Q: The target is the N-terminal domain of a PadR transcription regulator from Syntrophomonadaceae.
Target sequence: MIKNMLSGFVRLHILHHASLEPIYGVEMIEELRRHGYRVGAGTVYPVLHQMEEDGLLISEKVNVEGRIRIYYQITEKGRQVLNESKKWLGELVKEVLEEDDRT
Starting binder sequence: MSLVERVARRAREAVEYYRRRGVRVPEEILRRIEEVARMAEEGARELGESADEVFADVLPAALEILKEYAERANQ

In silico complex, binder last:
């Protein structure tokens, strides 16, 4: 298993979900797990923090029933990265997956 | 010892390592590391995750933050 490749896929999934709506970090972890990633709070929260430091996400603290939750949403820079990543993903799919089906 | 205290202790040891080499790490970086650990601890409780497993993942990430900052400050 190549950790750097999986880390890249995780970041792409985070950008995608944050582009749809602000999302709470625990919900992000649950969504990633639903897609088969073996990740937890110790892996995902540092990634979310780094992505915010890089300007791809912005966070907001929200009081939910007496508890502080941190919600993440995509920035303009994050949307640019997401769009570029989707283009490269499309090329990768064509080369790796669709060509393997020729025979 | 809480996850935050475990991470903070190891981060301060790394800061001391850098200080002995003439590299100053601002306390703001330590506060960021503690905030990441706190967020991970709260999320882990809600998810029912093992504190030891969470620590094993958070600590390397925290030390990488320190390393990256120390490399910039040493320029």
């Amino acid at each position: 298993m190549i950790k750097n490749m999986l880390s890249g896929f995780v970041r792409l999934h985070i950008l995608h979900h944050a582009s749809l709506e602000p999302i709470y970090g625990v919900e992000m972890i649950e969504e990633l797990r639903r897609h088969g990633y073996r990740v937890g709070a110790g892996t995902v929260y540092p990634v979310l923090h780094q992505m915010e430091e890089d300007g791809l996400l912005i966070s907001e603290k929200v009081n939910v029933e007496g508890r502080i939750r941190i919600y993440y949403q995509i920035t303009e820079k994050g949307r640019q990265v997401l769009n570029e990543s989707k283009k490269w993903l499309g090329e990768l799919v064509k080369e790796v997956l669709e060509e393997d089906d020729r025979t | 010892m809480s996850l935050v205290e475990r991470v903070a202790r190891r981060a301060r040891e790394a800061v001391e390592y850098y200080r002995r080499r003439g590299v100053r790490v601002p306390e703001e970086i330590l506060r960021r590391i503690e905030e990441v650990a706190r967020m991970a601890e709260e999320g882990a409780r809600e998810l029912g995750e093992s504190a030891d497993e969470v620590f094993a993942d958070v600590l390397p990430a925290a030390l990488e933050i320190l390393k990256e900052y120390a490399e910039r400050a040493n320029q």
The structures and binding outcomes discussed here are all computed; none has been measured in a laboratory. The template is the best design so far, which at first is the starting binder. I only have budget for variants predicted to improve binding. Does E49Y qualify?

A: It doesn't; predicted binding drops sharply, and the template stays as it is. E49 sits in the loop after helix 2 of the binder. In the template it forms a salt bridge with the target's R33, rests against G40 and hydrogen-bonds to the backbone of A41. With Y49, the model finds no placement it can trust, so there are no new contacts to read. A likely reason is charge: tyrosine is bulky and neutral, and cannot replace glutamate's ionic partnership with R33.

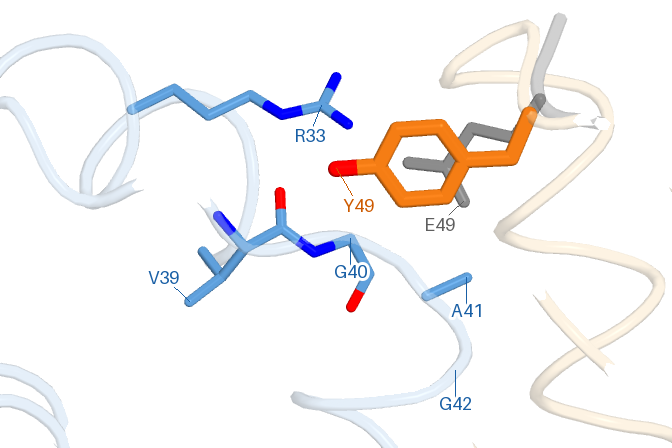
Close-up of E49Y laid onto the template's pose, with the old side chain in gray, the new one in orange and target residues R33, G40 and A41 among those in blue. Here and below, any dashes link polar atoms that lie close in one sampled model; some don't hold up in repeat predictions, and the text doesn't count them.

Q: With respect to the target, is the V36I variant predicted to bind more tightly than the template?

A: Yes, it is predicted to bind more tightly, and I36 joins the template. This residue is in helix 2 of the binder, where V36 packs against the target's P46 and H49. I36 touches the same two residues. Isoleucine is one carbon larger and just as nonpolar, so the gain probably comes from filling the same contact a little more fully.

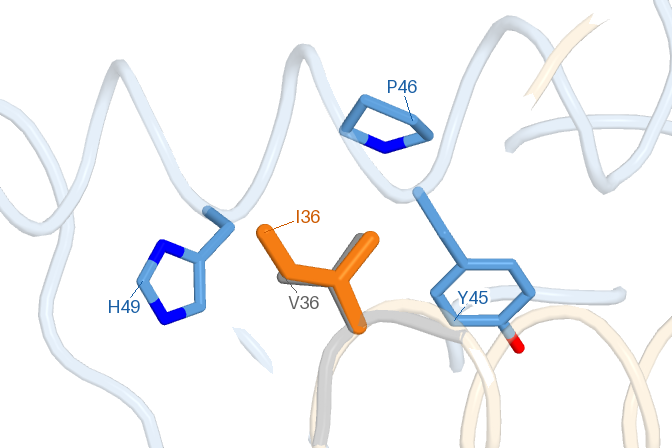
Close-up of V36I beside target residues Y45, P46 and H49.

Q: Rank the I36V plus E49D variant against the template: which is predicted to bind the target more strongly?

A: The template, by a wide margin, so it is kept. I36V returns helix 2 to the smaller side chain that packed on the target's P46 and H49, while E49D shortens the loop acid that pairs with R33 and reaches G40 and A41. The model gives no dependable pose for the pair, so neither residue's new contacts can be described. Valine at 36 was already predicted to be the weaker choice, but this variant alone cannot say how much of the large loss belongs to each change.

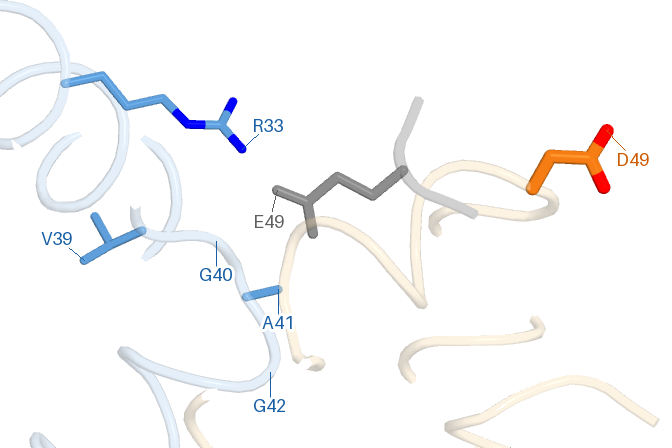
Close-up of E49D, from the variant that also carries I36V, laid onto the template's pose near target residues R33, G40 and A41.

Q: If the binder carried A44E and A61L together, would its predicted binding get stronger?

A: No, it would weaken greatly, and neither change is carried forward. A44, in helix 2, only grazes the target's A41. A61, in helix 3, packs on P46. The variant has no reliable modelled pose, so the fate of these contacts is unknown. Both changes put a much larger side chain where a small alanine sat close to the target, and crowding is a plausible cause. Which of the two matters more is not resolved.

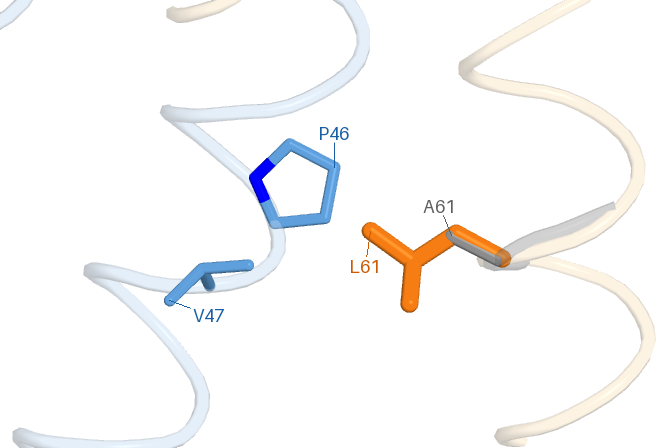
Close-up of A61L, from the variant that also carries A44E, laid onto the template's pose near target residues P46 and V47.

Q: If we make R32Y and E46A, do we lose predicted affinity?

A: Yes, the predicted loss is large, and the template is unchanged. Both positions are in helix 2. R32 packs on the target's H49 and E53 and forms a salt bridge with E53; Y32 keeps H49, adding a hydrogen bond to it, but no longer touches E53 itself. E46 hydrogen-bonds to Y24, packs on Y24 and V26, and forms a salt bridge with R69; A46 retains only the V26 contact. Elsewhere, the binder's E42 gains a salt bridge with the target's R67, and its Y69 a hydrogen bond to E53, though its R45 comes close to the like-charged R67. The likeliest explanation is that these gains do not repay two lost charge pairings, but the effects of the two changes cannot be separated.

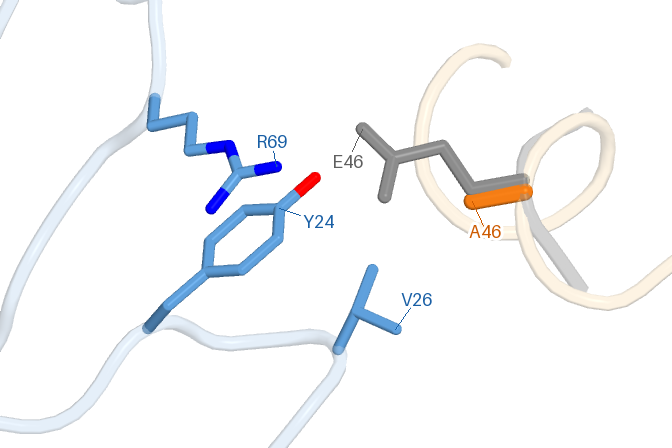
Close-up of E46A, from the variant that also carries R32Y, near target residues Y24, V26 and R69.

Q: Is predicted binding to the target enhanced by the E49D variant, with I36 left in place?

A: No, it is greatly diminished, and E49 stays. This isolates the loop change: the negative charge is kept, yet the model again offers no confident placement. Aspartate is one carbon shorter than glutamate, so it probably cannot serve R33, G40 and A41 as well from the same spot. Charge alone does not appear to be enough here; length seems to count too.

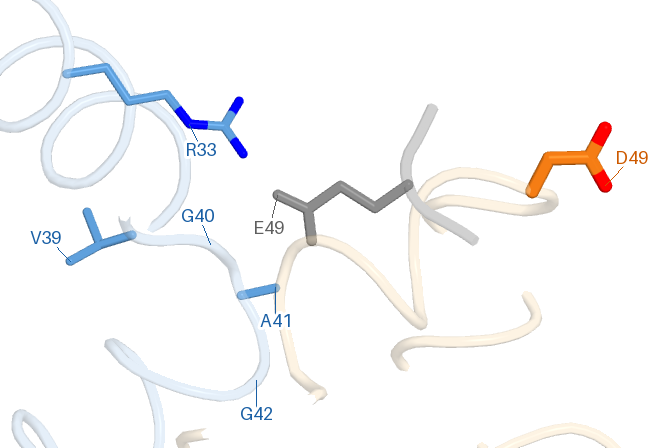
Close-up of E49D laid onto the template's pose, with target residues R33, V39, G40, A41 and G42.

Q: I only have budget for variants predicted to improve binding. Does L47M qualify?

A: It doesn't; predicted binding goes down, and L47 is retained. L47 lies near the end of helix 2 and packs on the target's V26 and I29. M47 keeps both contacts and adds one with R33, so the contact pattern does not explain the loss. Methionine is more flexible than leucine, which may make it a less settled fit, but that is only a possibility.

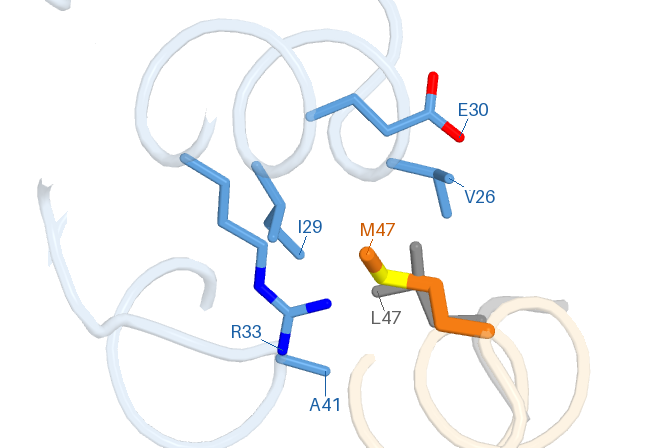
Close-up of L47M near target residues V26, I29 and R33.

Q: With respect to the target, is the I36V plus E49I variant predicted to bind more tightly than the template?

A: No; predicted binding is far weaker, and the template stands. I36V trims the helix 2 side chain facing the target's P46 and H49, and E49I replaces the loop acid with a nonpolar group of moderate size. No trustworthy pose emerges. Isoleucine cannot form glutamate's salt bridge with R33 or its side-chain hydrogen bond to A41, which probably contributes, though the paired change at 36 prevents a clean attribution.

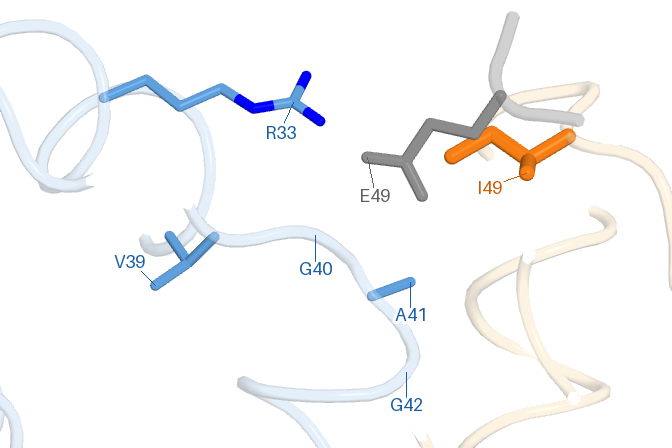
Close-up of E49I, from the variant that also carries I36V, near target residues R33, G40 and A41.

Q: Rank the R32K plus V58N variant against the template: which is predicted to bind more strongly?

A: The template is predicted to bind more strongly, so neither change is kept. In helix 2, K32 preserves the salt bridge with the target's E53 and the packing on H49, but loses the packing on E53. In helix 3, V58 packs on G42, whereas N58 only skims G42 and P46. Swapping a nonpolar side chain for a polar one may weaken that contact, but the two changes arrive together and their shares are unknown.

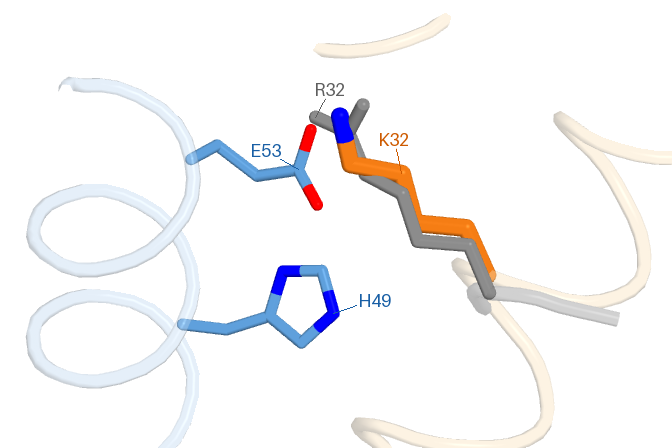
Close-up of R32K, from the variant that also carries V58N, near target residues H49 and E53.

Q: If the binder carried M39E and D57A, would its predicted binding get stronger?

A: Yes, it would get stronger, and both changes enter the template. M39, in helix 2, packs on the target's Y45 and I70. E39 keeps those contacts, also packs on H49, and hydrogen-bonds to H49 and Y72. In helix 3, D57 packs on G42 and hydrogen-bonds to T43; A57 keeps only the G42 contact. The binder's E35 also comes to rest against H49. A polar, charged side chain plausibly suits the polar groups of H49 and Y72, but no variant tests M39E without D57A, so the credit remains shared.

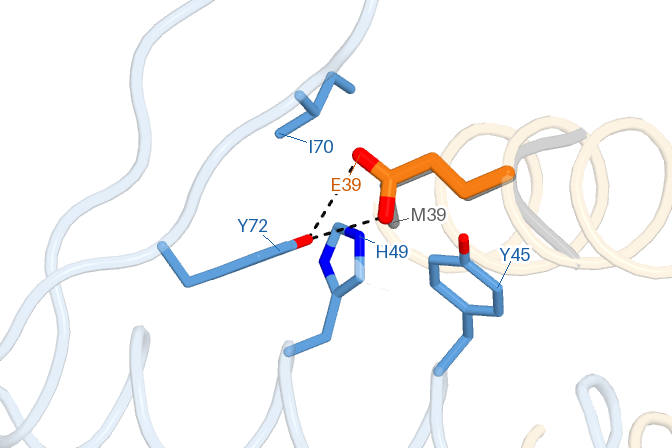
Close-up of M39E, from the variant that also carries D57A, near target residues Y45, H49, I70 and Y72.

Q: If we make I65A, do we lose predicted affinity?

A: Yes, predicted affinity falls, and I65 remains. It is a helix 3 residue with no steady contact with the target, either before or after the change. The one recorded difference is elsewhere: the binder's R32 stops packing on the target's E53. Removing nonpolar bulk might disturb the binder's own packing, but the contacts do not establish that.

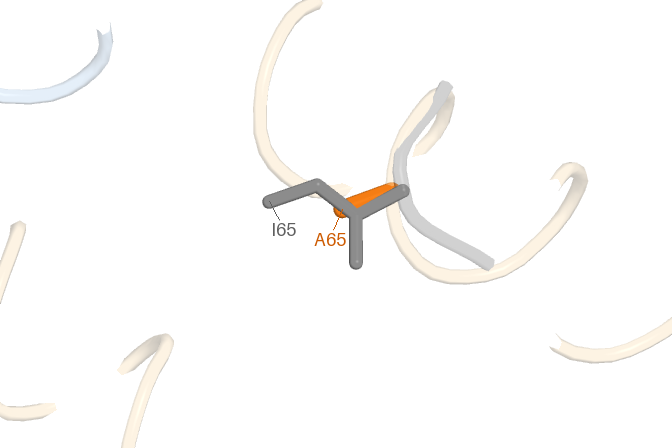
Close-up of I65A, where no target residue lies close enough to be drawn.

Q: Is predicted binding to the target enhanced by the V54A plus V58A variant?

A: No, it is strongly diminished, and both valines stay. The two positions are in helix 3. Residue 54 makes only a marginal contact with the target's G42, and residue 58 packs on it; both descriptions hold after the change to alanine. The contact list therefore does not account for so large a loss. Less nonpolar bulk is a reasonable suspect, without showing which valine matters more.

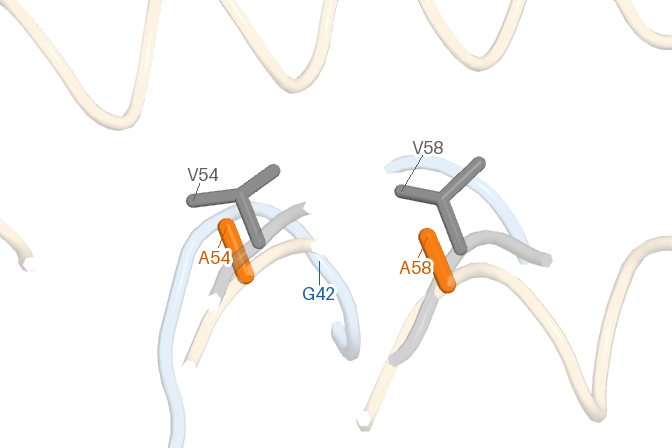
Close-up of V54A and V58A near target residue G42.

Q: I only have budget for variants predicted to improve binding. Does E35F qualify?

A: It doesn't; predicted binding is about flat, so the template is not updated. E35, in helix 2, packs on the target's H49, while F35 has no steady contact with the target. Since losing this contact costs little in the prediction, E35 probably contributes little in the present template.

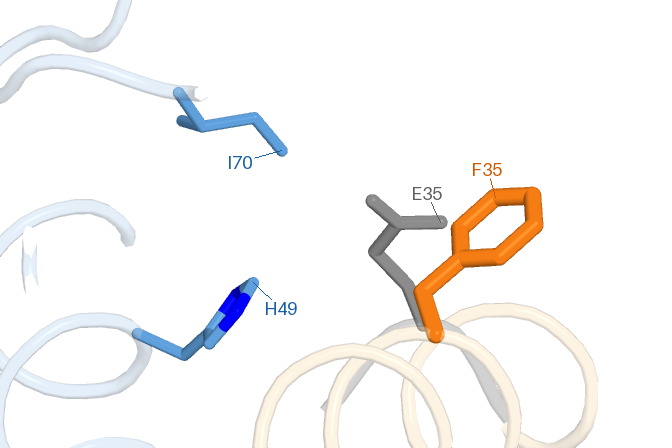
Close-up of E35F near target residues H49 and I70.

Q: With respect to the target, is the R32M plus I36Q variant predicted to bind more tightly than the template?

A: No; predicted binding is far weaker, and R32 and I36 are kept. Both lie in helix 2. R32 packs on the target's E53 in the current template, and M32 scarcely reaches it. I36 packs on P46 and H49, but Q36 holds only H49. The binder's E35 and V58 also lose their contacts with H49 and G42, while its E39 gains packing on Y72 and its Y69 a hydrogen bond to E53. Putting a polar amide where a nonpolar side chain met P46 probably hurts, though R32M may share the blame.

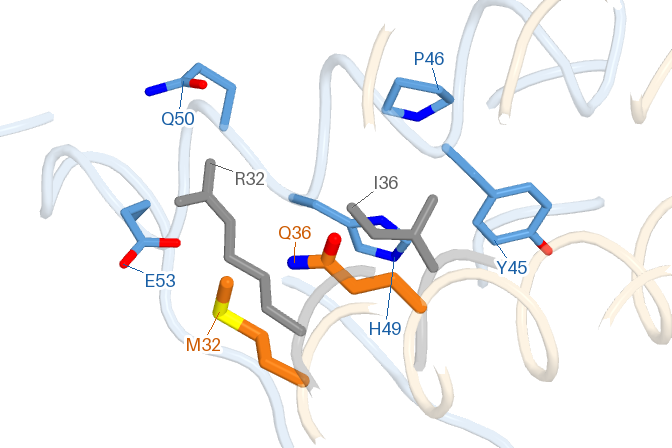
Close-up of R32M and I36Q near target residues P46, H49 and E53.

Q: Rank E35A against the template: which is predicted to bind the target more strongly?

A: Neither; they look about equivalent, and the template keeps E35. The glutamate's packing on the target's H49 shrinks to a faint touch with A35. As with phenylalanine here, weakening this contact makes little predicted difference, which suggests a tolerant position.

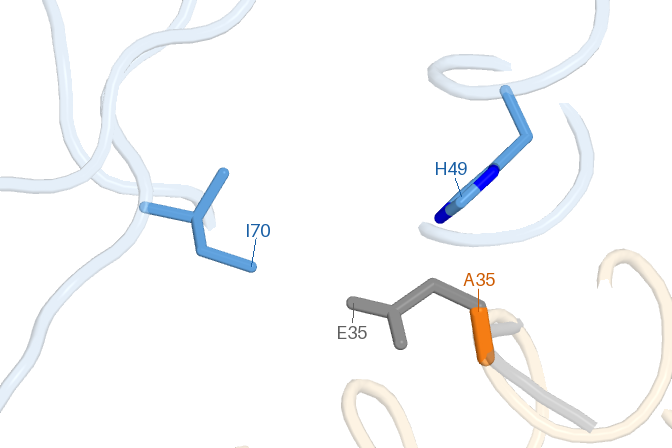
Close-up of E35A near target residues H49 and I70.

Q: If the binder carried V58I, would its predicted binding get stronger?

A: No, it would stay about the same, and V58 is retained. In helix 3, I58 keeps the packing on the target's G42 and extends it to P46. The binder's A40 also gains a contact with A41, while E35 loses its contact with H49. The extra nonpolar bulk seems to be accommodated without a net benefit.

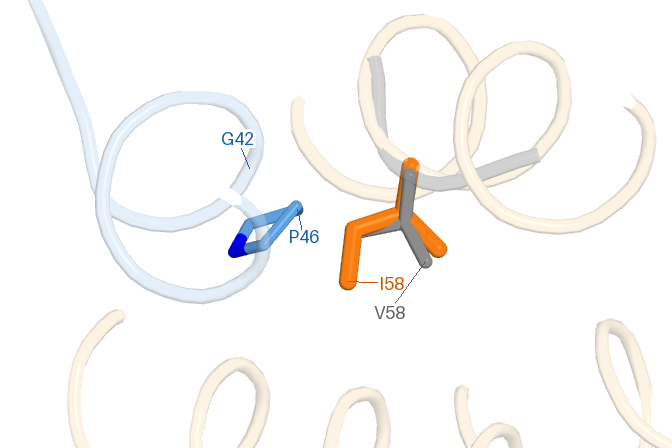
Close-up of V58I near target residues G42 and P46.

Q: If we make V23I and P60K, do we lose predicted affinity?

A: No, predicted affinity is roughly kept, but with no gain the template stays put. V23 is in a loop and P60 in helix 3, and neither has a steady contact with the target before or after the change. The binder's E35 loses its packing on H49, again without a clear penalty. Distance from the target probably explains the small effect.

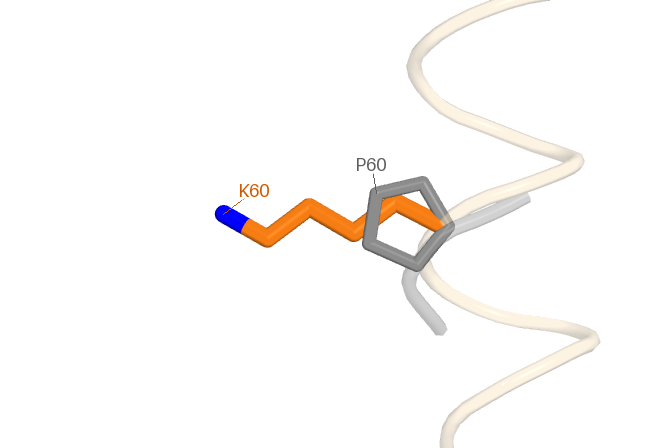
Close-up of P60K, from the variant that also carries V23I, where no target residue lies close enough to be drawn.

Q: Is predicted binding to the target enhanced by the E39D plus A40P variant?

A: No, it is greatly diminished, and neither change is adopted. In helix 2, E39 packs on the target's Y45, H49 and I70 and hydrogen-bonds to H49 and Y72, while its neighbor A40 packs on Y45. The variant yields no reliable pose. Proline generally fits poorly within a helix, so A40P is a plausible culprit, but the shorter acid at 39 could also contribute.

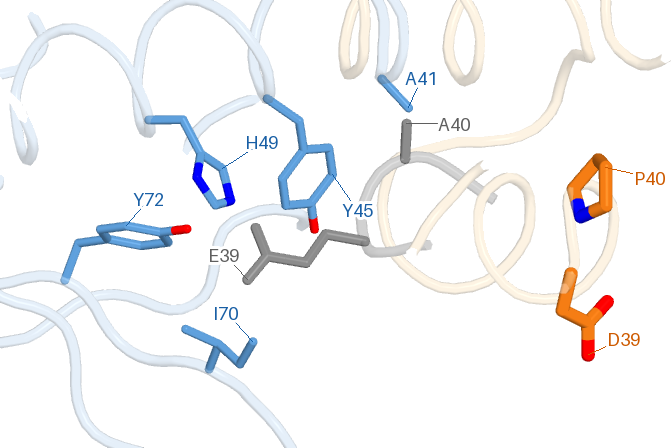
Close-up of E39D and A40P laid onto the template's pose near target residues Y45, H49, I70 and Y72.

Q: Which design is the overall best, and how does it compare with the start?

A: It is the template carrying V36I, M39E and D57A, and it is predicted to bind far better than the starting design.
Final binder sequence: MSLVERVARRAREAVEYYRRRGVRVPEEILRRIEEIAREAEEGARELGESADEVFAAVLPAALEILKEYAERANQ

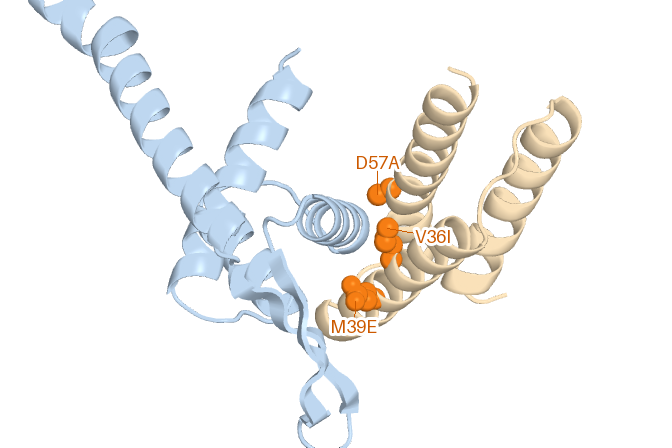
The whole final complex, with the target in pale blue, the binder in pale orange and the side chains that differ from the start as orange spheres.

Q: What does this target want from a binder?

A: The predictions favor a helix 2 that mixes nonpolar and acidic side chains, followed by a glutamate in the loop. That glutamate, E49, is the clearest requirement: it meets the target's R33, G40 and A41, and aspartate alone or tyrosine alone is predicted to be much worse. Isoleucine fares no better, though it was tested only alongside I36V.

At 36, the predictions favor a nonpolar side chain against P46 and H49, with isoleucine ahead of valine. At 47, leucine is preferred to methionine beside V26 and I29. An acid at 46 can pair with R69, and a positive charge at 32 can sit near E53, but the losses at both positions come from combined changes. Glutamate at 39 looks well matched to H49 and Y72, with the caveat that it arrived together with D57A.

In helix 3, the predictions favor keeping nonpolar bulk at 58, where isoleucine does as well as valine; the asparagine and alanine results are clouded by partner changes. I65 is worth keeping even though it does not touch the target. Position 35 appears free to vary. The things to avoid are shortening or neutralizing E49, and, more tentatively, adding bulk at 44 and 61 or placing proline at 40.